# Shaping a minibinder for a plasmid stabilization protein

The target was a plasmid stabilization protein from Flavobacteriales, or possibly one domain of it. Its binding site spanned an exposed strand edge, the adjoining sheet and a neighboring pair of helices.

Target sequence: MEKTIIFSQAFHQSIEELIYVLYAKKYFGFKTDSHAYAQKIYDFISINVTMPNSRKSPFNFQQYGKKYIKYKANSHTTWYIFFDQKGDRFVINYILNNHSQEYPELF

Starting minibinder, 79 residues: QLPELYFAPTNIGGEPYLIAMQYKSADDDDIDGGEEILKPRKLKKGDSVYDIIREAFRLVATAKSNEEAIRILAKLFSQ

This is the structural model for those sequences.
């Protein structure tokens, strides 16, 4: 049975905001670098969100999704992608990283 | 405010497509309740499906009604 990965408006808003912060802080030299970076995150989700290694979201993050996966992009940045699953459908609802204001609450 | 939009890459008959959906309620158990709102867009060789999704969200942010959002998406989905 084929698995469906569904991207929500809330996820779109959260990823675009965080990528913009990285661009504004000069993490990227060119705007095209931010596009490539976002693409890598989308590719990671497509490969990994359907794997059986997801983690249960902490209580105060369950509003974003009951499960999450981690993407360690480099030695300084780890992304956390929150989703809900029903059968073969995976709805991607939110993303944050270890620099986000909310990150300390994840532990 | 407009009903929430969702986009999903999918396969139909072994060919890659992009579908657009809207959900009528905020029930978190209603993941299967989304309705397809447009004919699926067949993805061509060289298409970046994620760039198409990002552009779709960007364009509909300018819409003032659900009808306008669907008209905007219809143009994007006809390419």
């Amino acid at each position: 049975m084929e698995k469906t990965i569904i991207f929500s408006q809330a996820f779109h808003q959260s990823i675009e905001e965080l990528i913009y912060v990285l661009y504004a802080k000069k993490y990227f030299g060119f705007k095209t670098d931010s596009h490539a970076y976002a693409q890598k995150i989308y590719d990671f989700i497509s490969i990994n969100v359907t794997m059986p290694n997801s983690r249960k979201s902490p209580f105060n993050f369950q509003q974003y999704g009951k499960k999450y996966i981690k993407y360690k992009a480099n030695s300084h940045t780890t992304w956390y992608i929150f989703f809900d699953q029903k059968g073969d459908r995976f709805v991607i609802n939110y993303i944050l990283n270890n620099h986000s204001q909310e990150y300390p609450e994840l532990f | 405010q407009l009903p929430e939009l969702y986009f999903a890459p999918t396969n139909i008959g072994g060919e890659p497509y992009l579908i657009a959906m809207q959900y009528k309620s905020a029930d978190d158990d209603d993941i299967d309740g989304g309705e397809e709102i447009l004919k699926p867009r067949k993805l061509k060789k060289g298409d970046s499906v994620y760039d198409i999704i990002r552009e779709a969200f960007r364009l509909v942010a300018t819409a003032k009604s659900n009808e306008e959002a669907i008209r905007i998406l219809a143009k994007l989905f006809s390419q």

All structures and binding effects here were computed, not measured, and may be mistaken. Each mutant was built on the incumbent, the best design up to that point, and compared with it. Substitutions always refer to the binder.

## The first strand and its neighbors

The first mutant, F57Y, added a hydroxyl to a helix residue that rested against target S8, Q9 and H12. In the prediction, it seemed strongly unfavorable to binding. No reliable complex emerged, leaving the cause unclear.

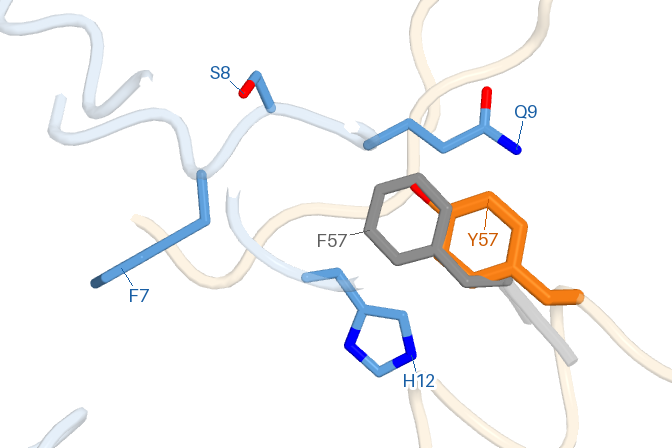
F57Y beside target F7, S8, Q9 and H12, with the old side chain gray, the new one orange and target residues blue. Each close-up shows one of several predicted models, with close polar atoms joined by dashes; a bond that most other predictions lack is treated as absent in the text.

I31F enlarged a loop residue that touched target K86 and V91 and hydrogen-bonded to R89 through its backbone. The predicted binding verdict was steady. The ring lay against all three without the hydrogen bond, perhaps an even trade, and I31 stayed.

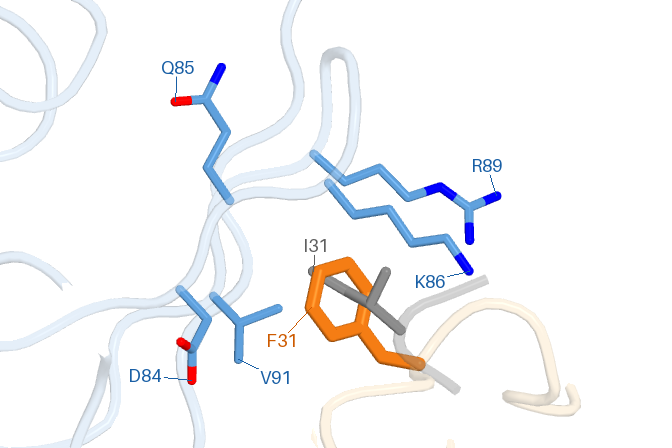
I31F with target D84, Q85, K86, R89 and V91.

L5P altered a loop residue whose backbone hydrogen-bonded to target Q9. Computationally, this mutant bound far less favorably than the incumbent and could not be placed with confidence. Proline lacks an amide hydrogen and restricts the backbone, either of which could have disrupted that bonding.

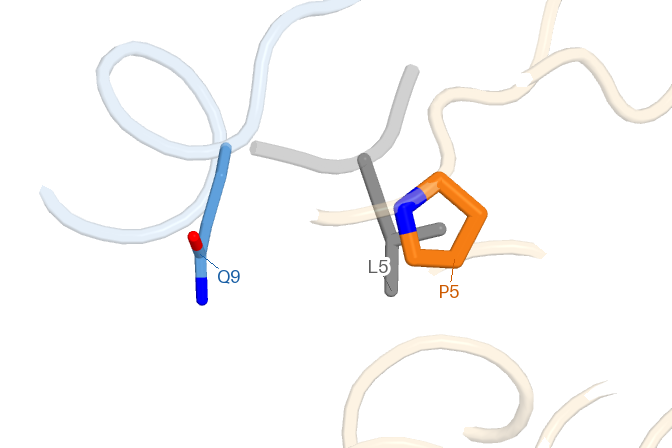
L5P beside target Q9.

R54G removed a helix side chain that formed a salt bridge with target E16, hydrogen-bonded to H35 and leaned on Y42. It was predicted to strongly disfavor complex formation, and gave no dependable pose. Glycine could make none of those side-chain contacts and may also have loosened the helix.

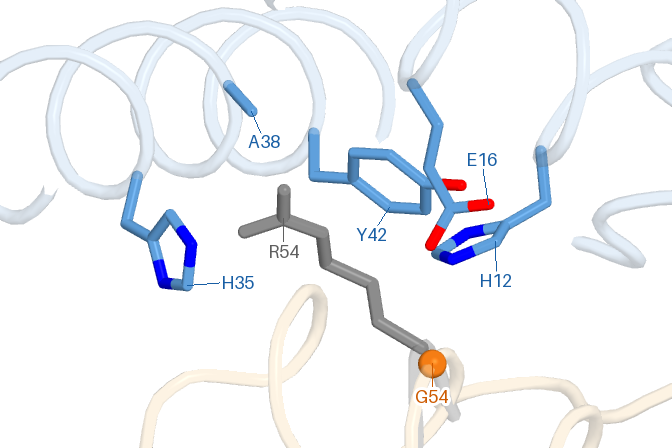
R54G with target H12, E16, H35, A38 and Y42.

F7N changed the binder strand residue that paired, backbone to backbone, with the target's own F7. It appeared unfavorable to modelled binding, and the pose became uncertain. Asparagine can make the same backbone bonds, so the cost may have come from a less stable strand or binder core.

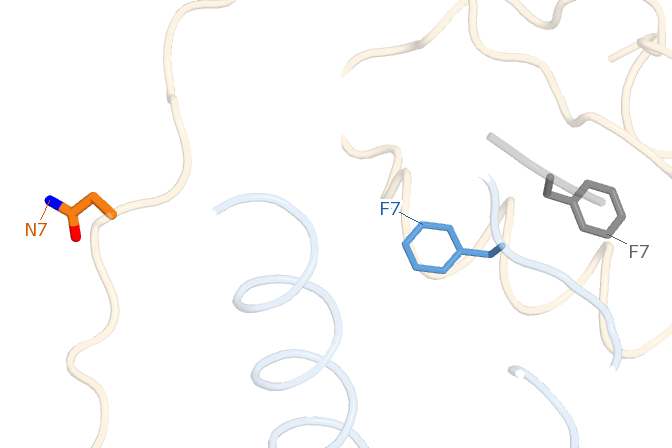
F7N, laid onto the earlier design's pose, opposite target F7.

## The sheet face

Y23P put proline in the binder's second strand, at a position with no consistent target contact. The computed verdict was greatly improved binding, and this mutant became the incumbent. Binder E4 gained a hydrogen bond to the backbone of target Q9, while binder I31 and Y50 lost some contacts. Those changes did not explain so large a gain, which may have been indirect.

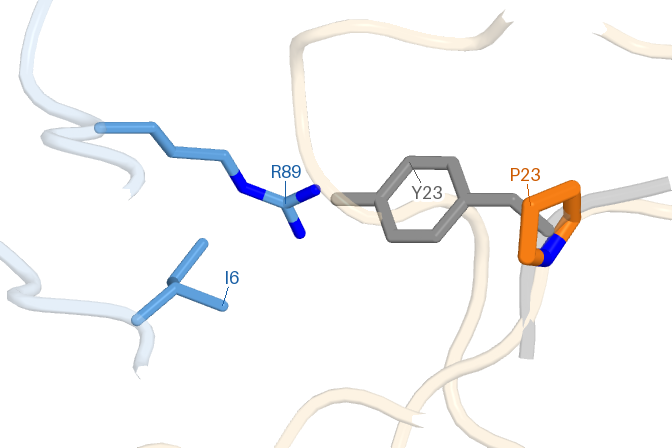
Y23P with target I6 and R89.

M21R, on the same strand, replaced a methionine lying against target I6. The mutant was computed to bind far less favorably than the incumbent, with no convincing pose. A charged group was probably a poor partner for that nonpolar side chain.

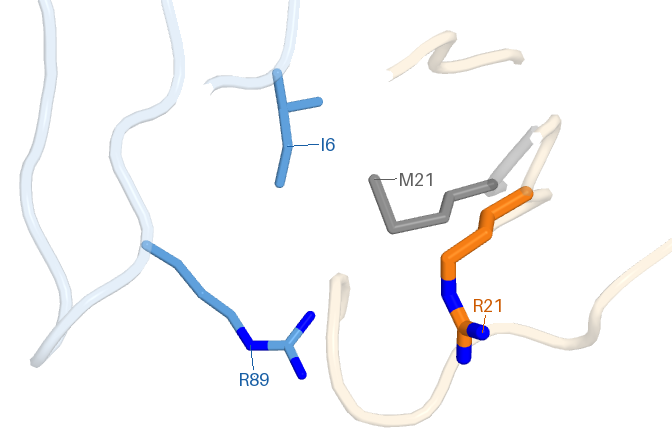
M21R near target I6 and R89.

A8W+D32W changed a strand alanine touching target I6 and a loop aspartate contacting target K86 and R89. By prediction, the pair strongly disfavored complex formation. Binder W8 met target T4 instead of I6, W32 spread across the target's sheet, and binder E4 lost its hydrogen bonds. The added bulk may have unseated the strand, though neither tryptophan could be blamed alone.

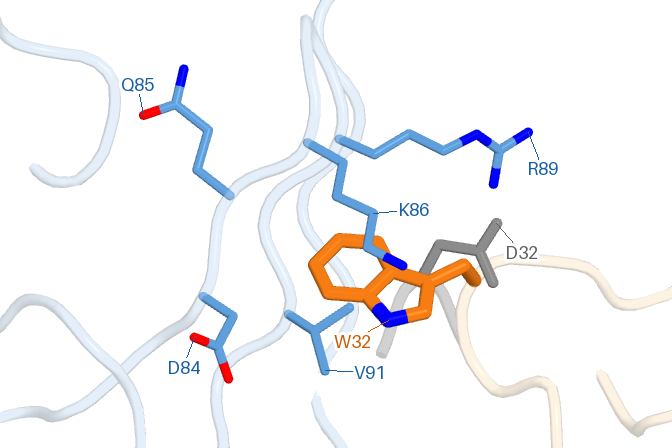
D32W with target D84, Q85, K86, R89 and V91.

## Along the strand edge

P9L replaced a first-strand proline that sat against target F7. It seemed favorable to predicted binding and was carried forward alongside Y23P. The pose shifted: binder L9 made a backbone hydrogen bond with target I5 and nestled against I5, F7 and S46, while binder T10 bonded to target K3 and T4. Binder E4 and L5 gave up hydrogen bonds at the other end. Leucine probably helped by supplying both an amide hydrogen for strand pairing and a longer nonpolar side chain.

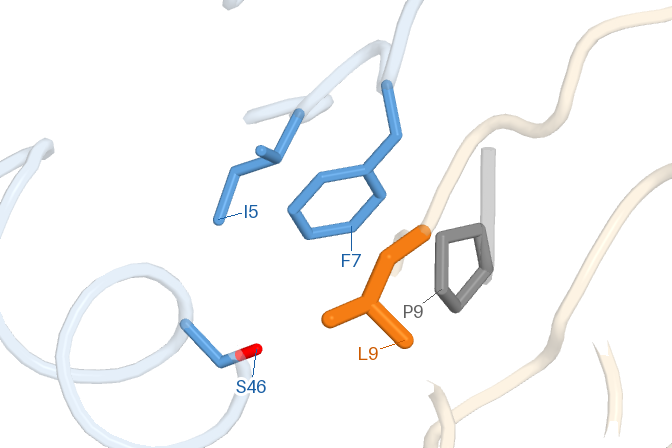
P9L with target I5, F7 and S46.

F57Y+N66D revisited the ring touching target Q9 and H12 and changed a second-helix residue with no lasting target contact. Predicted binding held steady, and neither substitution was kept. Y57 retained both partners, and binder D30 gained a salt bridge with target K86. Tyrosine's earlier penalty thus appeared to depend on context, although the contacts did not reveal why.

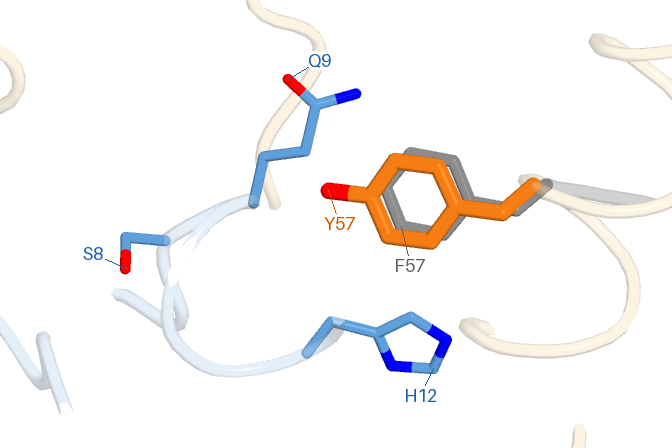
F57Y beside target S8, Q9 and H12.

L9T shortened the leucine lying against target I5, F7 and S46. Computationally, it bound less favorably than the incumbent. Threonine kept the backbone bond to target I5 but lost the packing, suggesting that leucine's side chain mattered beyond strand pairing alone.

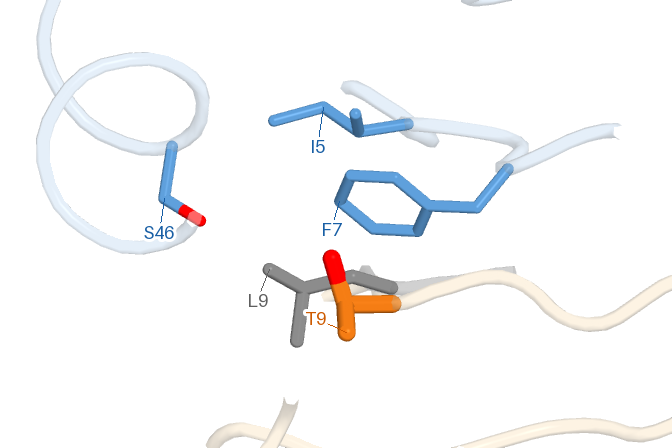
L9T with target I5, F7 and S46.

Y6F removed the hydroxyl from a strand residue resting on target I6. It likely left modelled complex formation unaffected, and the incumbent stood. The ring still met target I6, so the hydroxyl appeared dispensable.

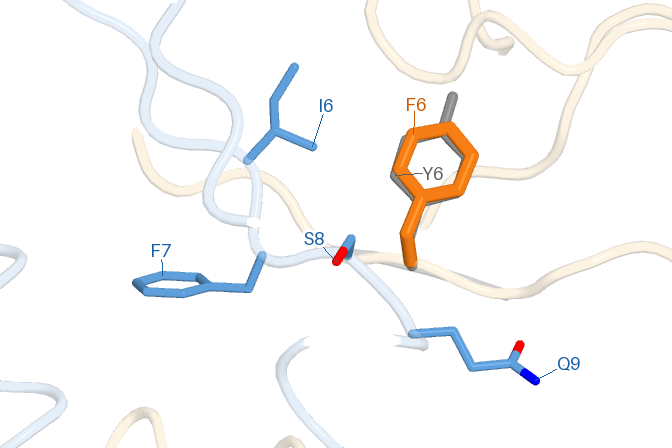
Y6F with target I6, F7, S8 and Q9.

T10N replaced a threonine that hydrogen-bonded to the backbone of target K3 and both bonded to and touched T4. The substitution looked unfavorable to predicted binding. Asparagine only grazed target E2, K3 and T4, suggesting that threonine's hydroxyl placement and strand-friendly shape counted for more than polarity.

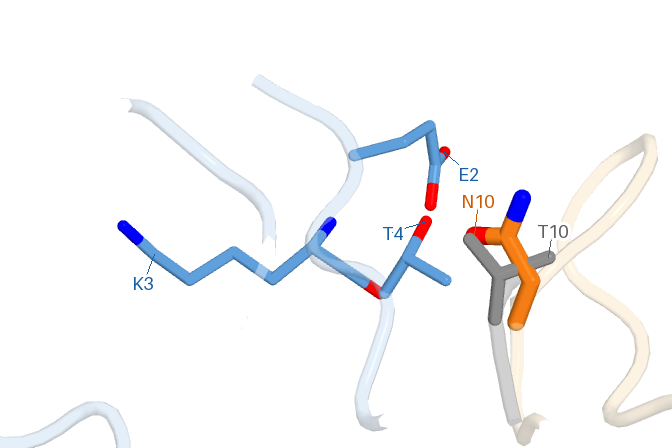
T10N beside target E2, K3 and T4.

## The helical face and the flanking sheet

G34L+Y50R changed a third-strand glycine with no regular target contact and a helix tyrosine that hydrogen-bonded to target E16 and touched H12, H35, A38, Q39 and Y42. The predicted verdict was improved binding, and both entered the incumbent. Binder R50 formed a salt bridge with target E16 while keeping most of the packing. Binder L34 reached target I6, and its backbone bonded to R89. Charge pairing and added nonpolar contact were both plausible contributors, but this mutant did not separate them.

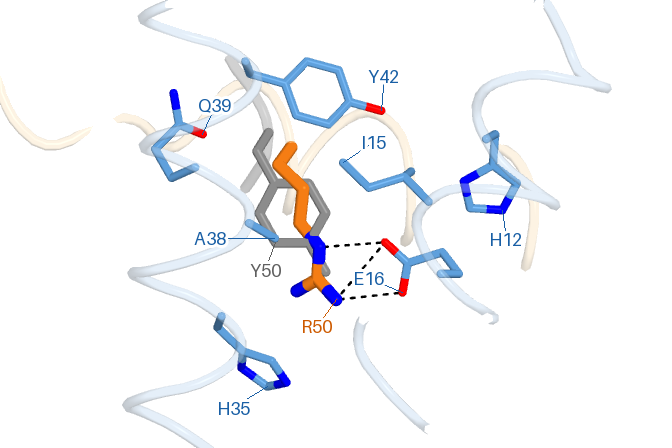
Y50R with target H12, I15, E16, H35, A38, Q39 and Y42.

N11D+L34A altered a strand asparagine that only brushed target E2 and trimmed the leucine contacting target I6 and R89. In the computation, it bound less favorably than the incumbent. A34 lost the I6 contact and the R89 bond, D11 stayed peripheral, and binder D30 lost its salt bridge. Reduced packing or repulsion from target E2 could have been responsible.

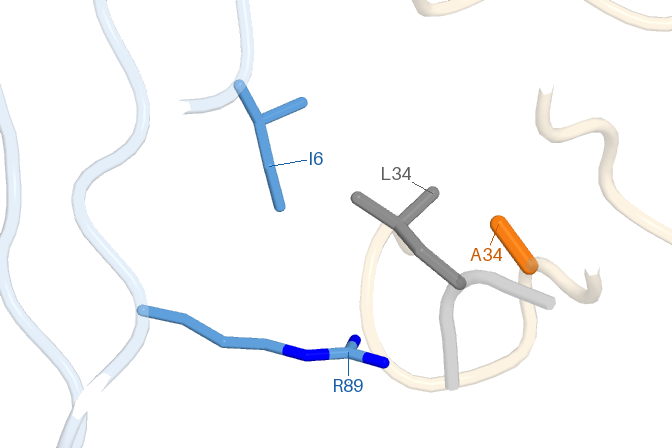
L34A with target I6 and R89.

I53R+F57E put charges at two helix positions, the first touching target Y42 and the second target Q9 and H12. The pair was expected to disfavor complex formation. R53 gained a salt bridge with target E16 and a hydrogen bond to H12, but E57 scarcely reached H12. The new polar contacts apparently did not repay the lost nonpolar packing.

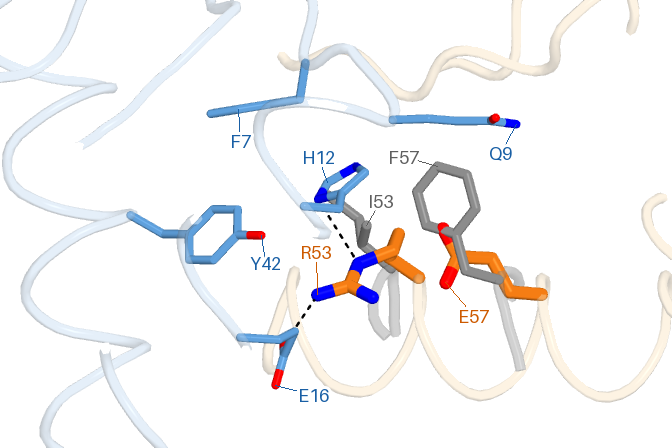
I53R+F57E with target F7, Q9, H12, E16 and Y42.

## Around target I6

Y6V+I53L changed the strand tyrosine covering target I6 and S8 and the helix isoleucine against target Y42. Together they seemed unfavorable to computed binding. V6 kept only target I6, whereas L53 touched target F7 as well as Y42. Losing the broad ring was a plausible cause, but neither substitution was tested alone.

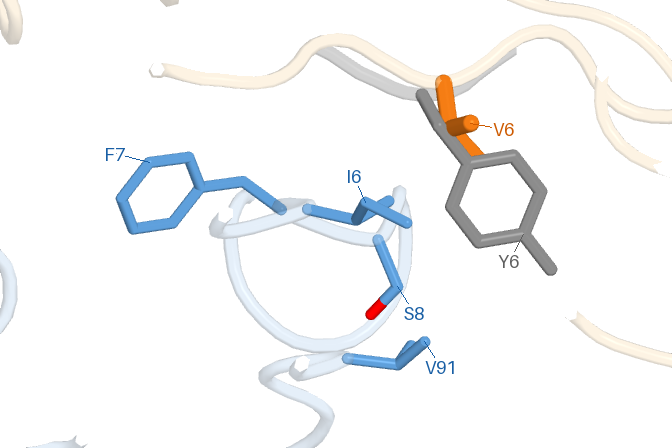
Y6V with target I6, F7, S8 and V91.

A8I enlarged the strand alanine that sat against target I6. The predicted verdict was much worse binding, with no trustworthy pose. Consistent with the earlier mutant containing A8W, there may have been little room here for a larger side chain.

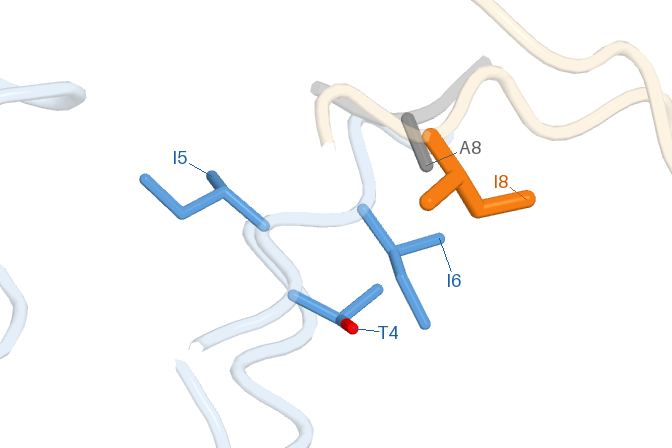
A8I beside target T4, I5 and I6.

## The whole interface

The best design carried P9L+Y23P+G34L+Y50R. It ranked far above the start in predicted binding, and its interface was modelled with confidence.

Final sequence: QLPELYFALTNIGGEPYLIAMQPKSADDDDIDGLEEILKPRKLKKGDSVRDIIREAFRLVATAKSNEEAIRILAKLFSQ

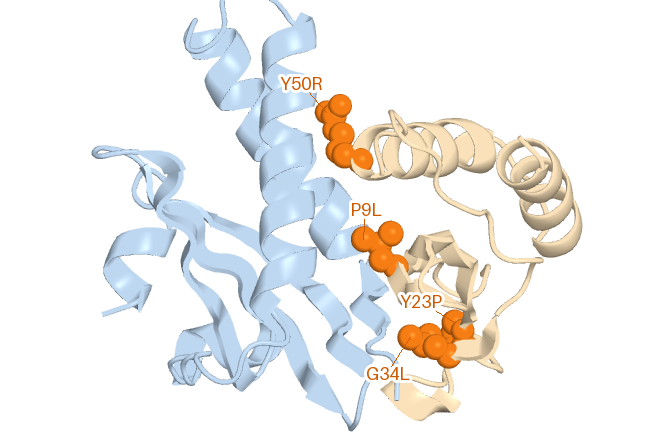
The final complex, with the target pale blue, the binder pale orange and side chains that differ from the start as orange spheres.

The predictions favored a binder strand paired with the backbone of target I5 and F7. Along that binder strand, they preferred phenylalanine at position 7, a small alanine at 8, a nonpolar leucine at 9 and a hydrogen-bonding threonine at 10, with either tyrosine or phenylalanine at 6. Nonpolar binder residues at 21 and 34 covered target I6, and proline at 23 helped without steadily touching the target.

On either side, the favored design matched charges: binder R50 and R54 met target E16, and binder D30 and D32 met target K86. Binder I53 and F57 added nonpolar packing against the target's helices. The predictions argued against proline at binder position 5, bulk at 8, arginine at 21 and glycine at 54, and against trading the packing at 53 and 57 together for charged side chains.